Recognition of a PhoU domain-containing protein by a helical minibinder

The starting design was a 69-residue minibinder that laid its first and third helices against a PhoU domain-containing protein.

Target sequence: MLRNLFLWWKEDILLRQALEETMQALDKVNRMFCFAMEVLLKGKGEGRSIYDMDKEVNRLQIDIRKKILEHLAINPKQDITASLVLITIIIDIERIGDFTKNIVELQEMCSGERLEKGKYILEVEEIRGKLERLLEETKKVFMDADVQKAKPLMSEYTWIAHKCDSLLNLLTGEEGLKAREVLVYGLLFRYLKRIDIHARNICSSVVNPFHKLGYKPE

Starting design: DDDDDDREIILIQAQALADVFAEMGDEELAREAESEVQDIIDNSGGKSIEEIAQEVADVFRRYYRKLNR

The predicted pose of the binder on its target:
Amino acid sequence: MLRNLFLWWKEDILLRQALEETMQALDKVNRMFCFAMEVLLKGKGEGRSIYDMDKEVNRLQIDIRKKILEHLAINPKQDITASLVLITIIIDIERIGDFTKNIVELQEMCSGERLEKGKYILEVEEIRGKLERLLEETKKVFMDADVQKAKPLMSEYTWIAHKCDSLLNLLTGEEGLKAREVLVYGLLFRYLKRIDIHARNICSSVVNPFHKLGYKPE
Amino acid sequence: DDDDDDREIILIQAQALADVFAEMGDEELAREAESEVQDIIDNSGGKSIEEIAQEVADVFRRYYRKLNR
């Protein structure tokens, strides 16, 4: 009487271990995002620490993929869709981690100037707060396999990607900032948009029915 | 369209699985697995996504067993 992918994942010891490591990786990239934004906006923390956090995510990703591959080799049947969906989830987690590194790296382009004093700081802080909430709620619904809570996250947080696009368009007419500042904001809004998209893709994996791979939110 | 998206997702999943072979030191096996998956996708007209996923999983079952011989 299994009704969702998470129950099927928990029935097999290799997939259960892969799921547990996936939860660890998701927790780590959520912390990487918070750290990256503190580094960029406030200069708090040593930015290069992001690479050590990323190494741990990469180690988890390799271990997870090895467990999934071994599971597929041993168990020919009903876990194929569940196994492949889990691969999609860990790809999204890896991508979020990559964008957190990119965010920290923007600090070099700031040349000592602080974005917390910048023209768009209110918009950045709003997007940051919403995205931190999305990442935390994504972790919770993934851990609890809560389809009812995952579905609103997929639709309510499309606002972040649209807001980032709107701000990028606004930047094309910007006349009051140095070119460096415009570039930093442009890249930042693009990275935040990509993190939003990948987090919502993880949520879609919780919502996906067992009979359809690659479910899209309606 | 949705069928193209599903096939692309399977290709991405296959790449992630094939990378395990490269991580274990067998880049040729990784490339062979990817090539066979590409052939499956290229010949997939009229198949359901579940049929395609099963064929892809069968590729990785065979190649994993080659690695462990």

On helix 1, the binder's Q13 hydrogen-bonded to target T88 and the backbone of L84, while L17, V20 and F21 gathered around target L69. From helix 3, the binder's F60 and Y64 also met L69, and R61 and R65 hydrogen-bonded to the target backbone at L72 and A73, respectively. Binder D2 and D5 formed salt bridges with target K216.

All structures were computed, and every verdict on binding came from a prediction of the interface rather than a measurement. Each candidate carried swaps in the binder and was compared with the baseline, the best design up to that point.

1. A16Y/R61E came out behind in the prediction. Binder A16 had rested on target I91, and R61 had lain against A73 and P76 while bonding to the L72 backbone. Tyrosine needs much more room than alanine, and glutamate cannot donate arginine's hydrogen bond. Either could have mattered, but the candidate's placement was too uncertain to read new contacts.

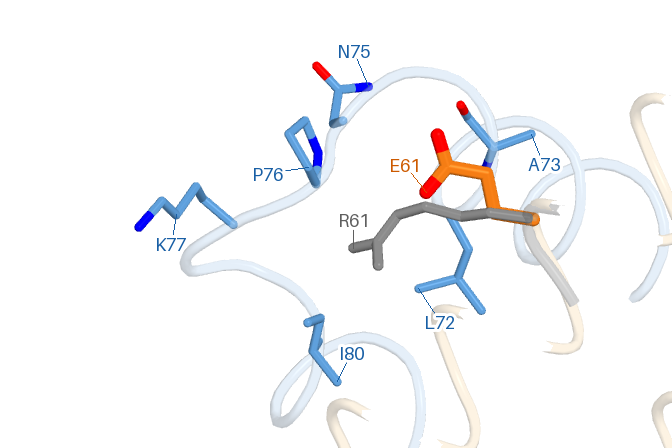
R61E laid onto the earlier design's pose near target L72, A73 and P76, with the old side chain gray, the new one orange and target residues blue. Dashes in these pictures mark polar contacts in a single prediction; a bond that most other predictions lack is treated as absent in the text.

2. I12A/A53L was predicted to diminish binding. On the binder, I12 had only grazed target I91, and A53 had brushed I80 and L84. No reliable arrangement emerged for the candidate, and those faint earlier contacts did not explain the loss.

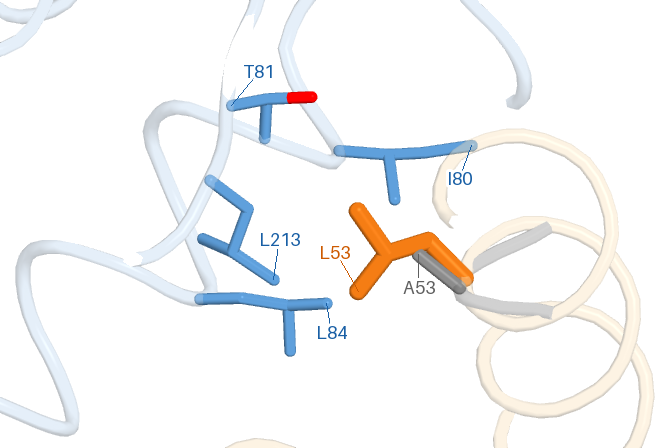
A53L laid onto the earlier design's pose beside target I80, T81, L84 and L213.

3. With I12S/Q13Y, the candidate came out far behind in the prediction. Binder I12 had made little contact, but Q13 had fitted against target L84 and I87 and supplied hydrogen bonds to the L84 backbone and T88. A bulky phenol probably could not reproduce the amide's geometry, although the docking was uncertain and the serine may have contributed.

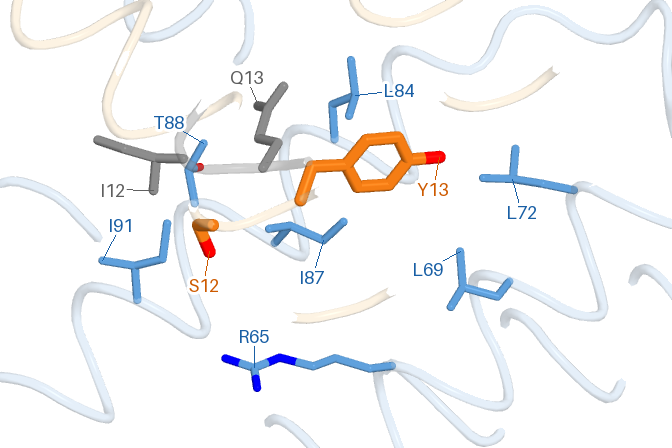
Q13Y and I12S with target L84, I87, T88 and I91.

4. L17F/F60P was predicted to diminish binding sharply. Both original binder residues had touched target L69, and L17 had also reached I87. Proline lacks the backbone NH that sustains a helix, so it may have distorted helix 3, while phenylalanine added bulk to helix 1. The model could not place this candidate with confidence.

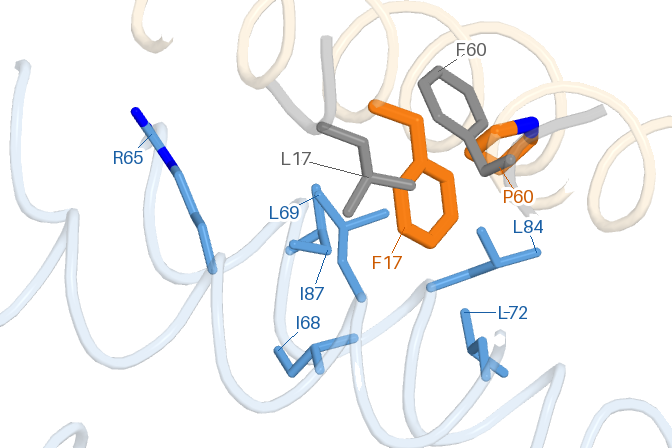
L17F and F60P with target I68, L69, L72 and I87.

5. A14G/A57V came out ahead in the prediction and became the baseline. Binder position 14 had no lasting target contact before or after. At 57, alanine had reached only target I80, whereas valine also met L72, suggesting that it filled a hydrophobic space more fully, though the swaps were not tested apart. Binder R61 gained a hydrogen bond to the target's N75 backbone, and binder R65 lost its bond to A73.

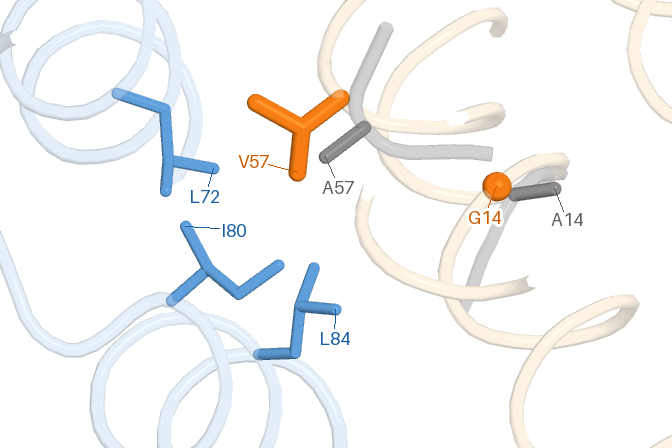
A57V and A14G with target L72, I80 and L84.

6. The prediction put D3E/E23R behind the baseline. Binder position 3 stayed clear of the target, and arginine at 23 leaned on target I62 as glutamate had. The contacts offered no explanation, although a positive charge may have been unwelcome near the target's R65 and K66.

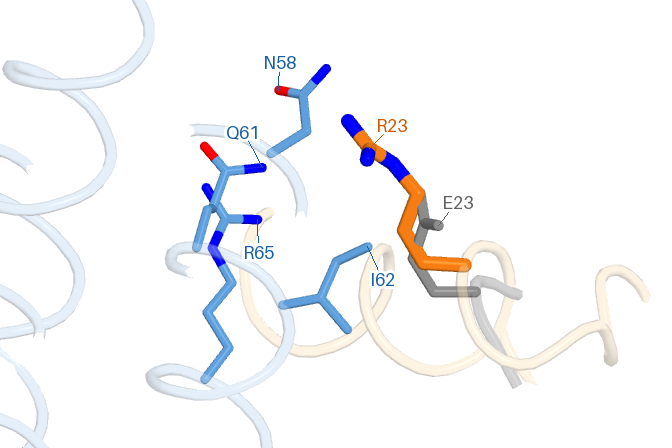
E23R with target N58, Q61, I62 and R65.

7. D6E/R65F was predicted to boost binding, and both swaps were carried forward. Binder D6 had merely skimmed target F210 and H211; the longer glutamate hydrogen-bonded to H211 and lay against H211 and K212. At binder position 65, an arginine with no stable contact gave way to a ring resting on target A73. Binder D19 also gained a salt bridge to target R65, and A53 met target F210. Better reach and added nonpolar contact were both plausible causes.

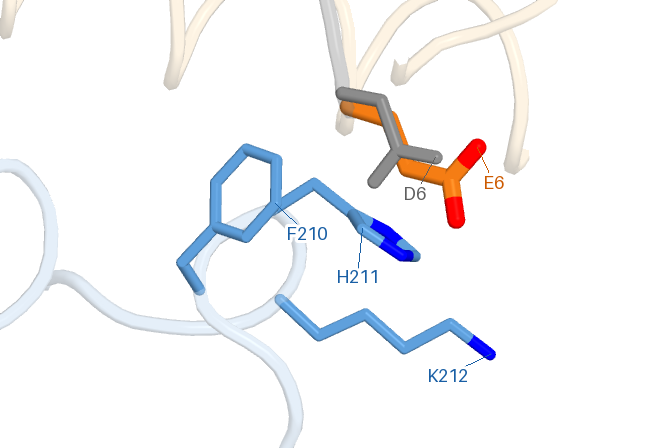
D6E with target F210, H211 and K212.

8. Y64F/F65M fell far behind in the prediction. Without its hydroxyl, the binder's ring at 64 kept target E70 and A73 but lost L69, and methionine at 65 scarcely reached A73. Binder E6 and I49 lost their packing against target H211, and the D19 salt bridge disappeared. These distant losses suggested that the whole binder had shifted.

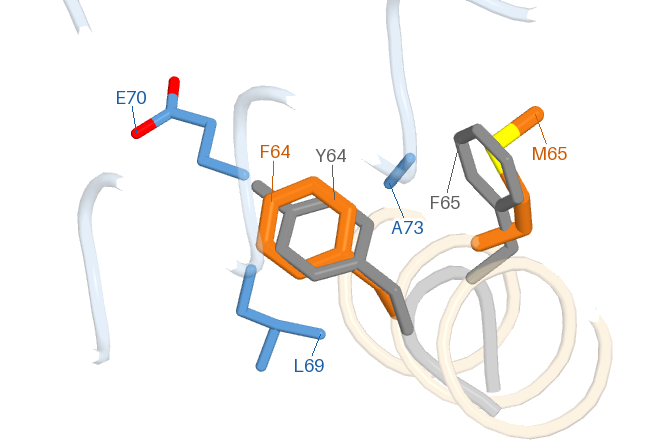
Y64F and F65M with target L69, E70 and A73.

9. F60L alone was predicted to boost binding and joined the baseline. Binder F60 had pressed on target L69, which leucine hardly touched. Elsewhere, however, binder L17 gained target I68, and R61 formed a hydrogen bond to the A73 backbone. The smaller side chain apparently let its neighbors settle more closely, repaying the contact it gave up.

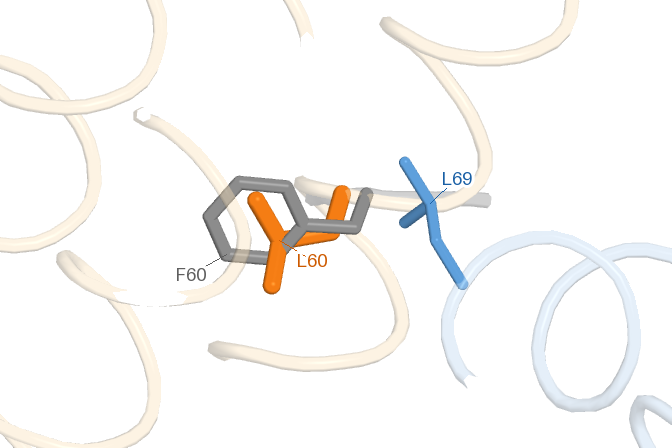
F60L beside target L69.

10. For I9V/V57L, the prediction was greatly diminished binding. Binder position 9 exchanged target Y215 for H211, while leucine at 57 kept valine's partners, L72 and I80. Binder E6 even gained a hydrogen bond to target H211 and a salt bridge to K212, and Q13 bonded to the F210 backbone. Leucine may have fitted less comfortably, but the contacts did not account for so large a drop.

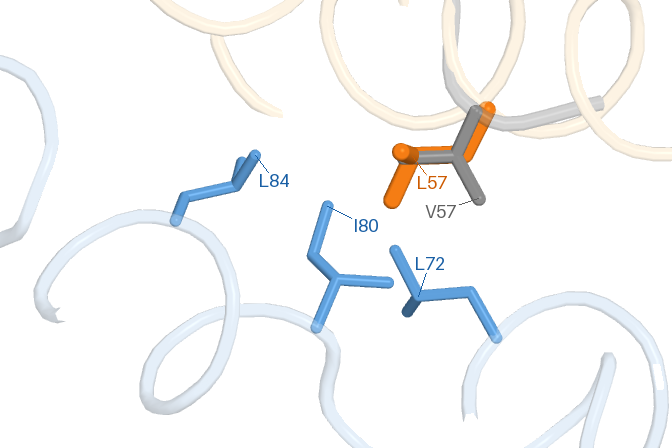
V57L with target L72, I80 and L84.

11. I9M came out about level in the prediction, so the baseline stood. The binder's isoleucine had rested on target Y215, whereas methionine only brushed T88. The Y215 contact thus appeared dispensable, and its loss alone was unlikely to explain the previous result.

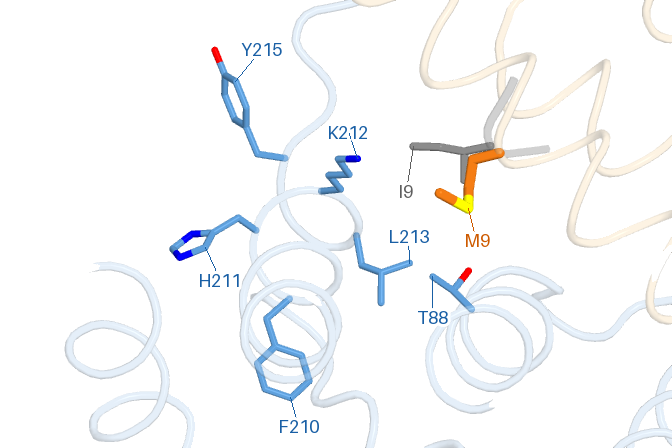
I9M with target T88, H211, L213 and Y215.

12. E6R/F21E finished far behind in the prediction. Binder E6 had lain against target H211, and F21 against L69. One swap brought a positive charge near target K212, and the other put a carboxylate at a hydrophobic contact. Both looked unfavorable, but with no dependable binding mode their effects remained conjecture.

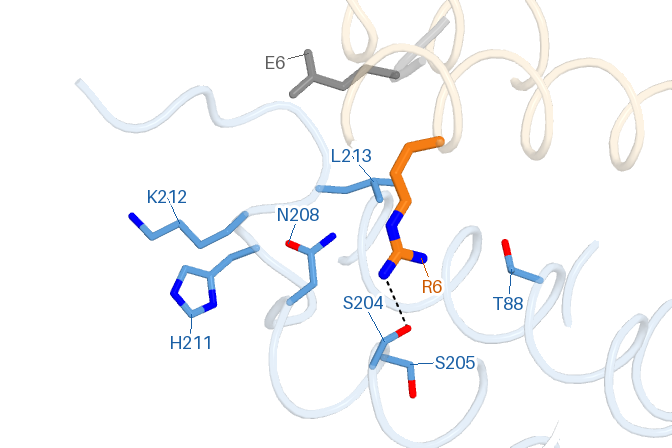
E6R with target N208, H211, K212 and L213.

13. E32Q/V37I left predicted binding essentially unchanged and was not retained. Both positions lay on binder helix 2 and had no regular contact with the target in either form. Binder L60 moved into firmer contact with target L69, without evident benefit.

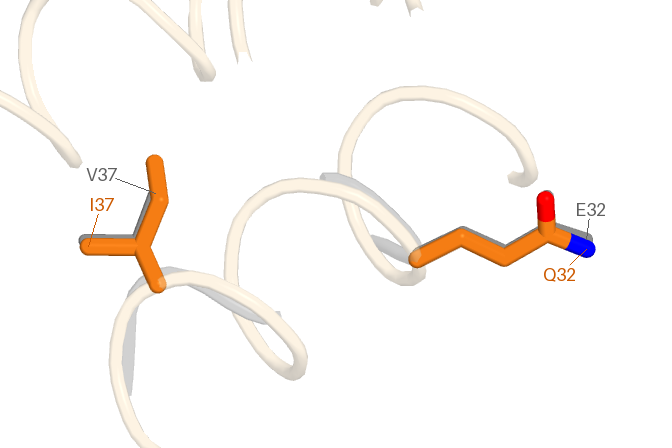
E32Q and V37I, with no target residue close enough to be drawn.

14. The single swap A16S was predicted to diminish binding greatly. Serine, like alanine, only lightly touched target R65, I87 and I91, while binder Q54 gained a hydrogen bond to the target's P76 backbone and V57 reached P76. These contacts did not explain the decline. A hydroxyl may have been costly to bury beside two isoleucines, and serine also favors helices less than alanine does.

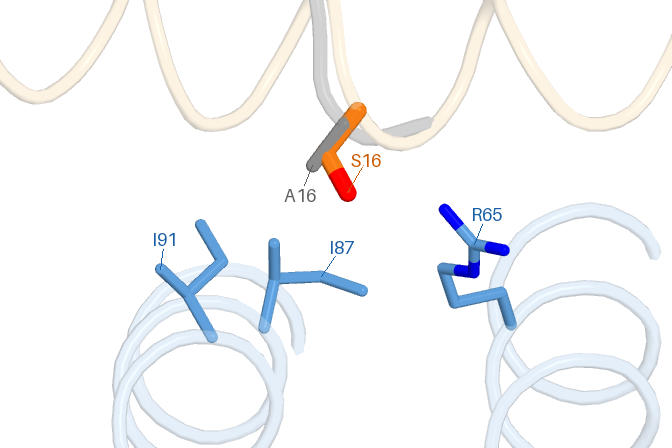
A16S with target R65, I87 and I91.

15. D2E/E23D drew roughly even in the prediction, leaving the baseline in place. Binder position 2, by then out of contact, gained a salt bridge to target K212, and aspartate at 23 still met I62. Binder E6 and Q13 added hydrogen bonds to target H211 and the F210 backbone, respectively. Such exposed polar pairings compete with water, which may be why they brought no net gain.

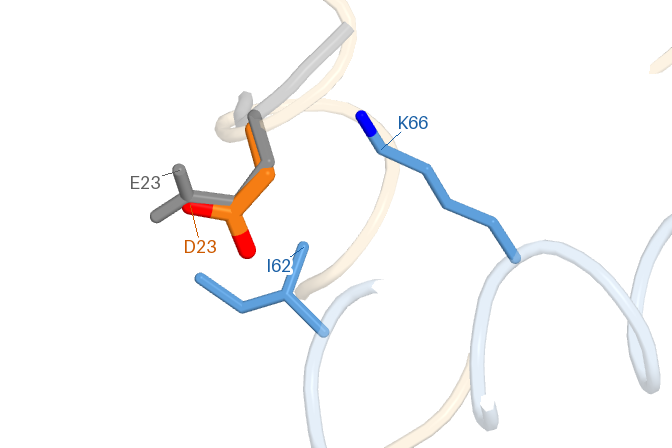
E23D with target I62 and K66.

16. E6R/L17F came out far behind in the prediction. Arginine at binder position 6 retained only a glancing contact with target H211. Phenylalanine at 17 kept leucine's partners, target I68, L69 and I87, and added L72 and L84, which may have reflected crowding more than fit. Each swap had appeared in an earlier large loss, but neither was tested alone.

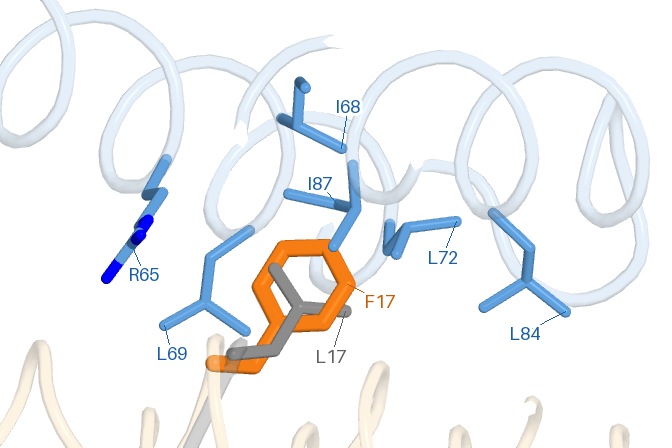
L17F with target I68, L69, L72, L84 and I87.

The best design was candidate 9, carrying D6E/A14G/A57V/F60L/R65F. It came out far ahead of the start in the prediction, with a confidently modelled interface.

Final design: DDDDDEREIILIQGQALADVFAEMGDEELAREAESEVQDIIDNSGGKSIEEIAQEVVDVLRRYYFKLNR

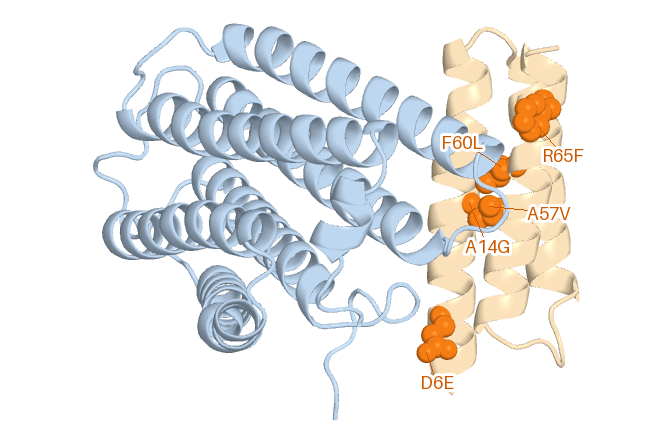
The final complex, with the target pale blue, the binder pale orange and the side chains that differ from the start shown as orange spheres.

The predictions favored a binder that covered the target's hydrophobic helical surface with closely sized side chains. On helix 1, L17, V20 and F21 surrounded target L69, while the Q13 amide supplied hydrogen bonds to the L84 backbone and T88. On helix 3, the favored set was a compact valine at 57 against target L72 and I80, arginine at 61 bonding to the A73 backbone, and aromatic Y64 and F65 over A73. At the edges, acidic residues were preferred at binder position 6, by target H211, and at 23, by target I62.

The clearest preferences, each isolated by a single swap, were leucine over phenylalanine at binder position 60 and alanine over serine at 16, while position 9 tolerated methionine. Paired swaps argued more tentatively against larger side chains at 13, 16, 17, 53 and 57, arginine at 6 or 23, glutamate at 21 or 61, proline within helix 3, and trimming the rings at 64 and 65. Extra contacts alone were a poor guide to predicted binding, which appeared to depend more on how well the two helices settled onto the target together.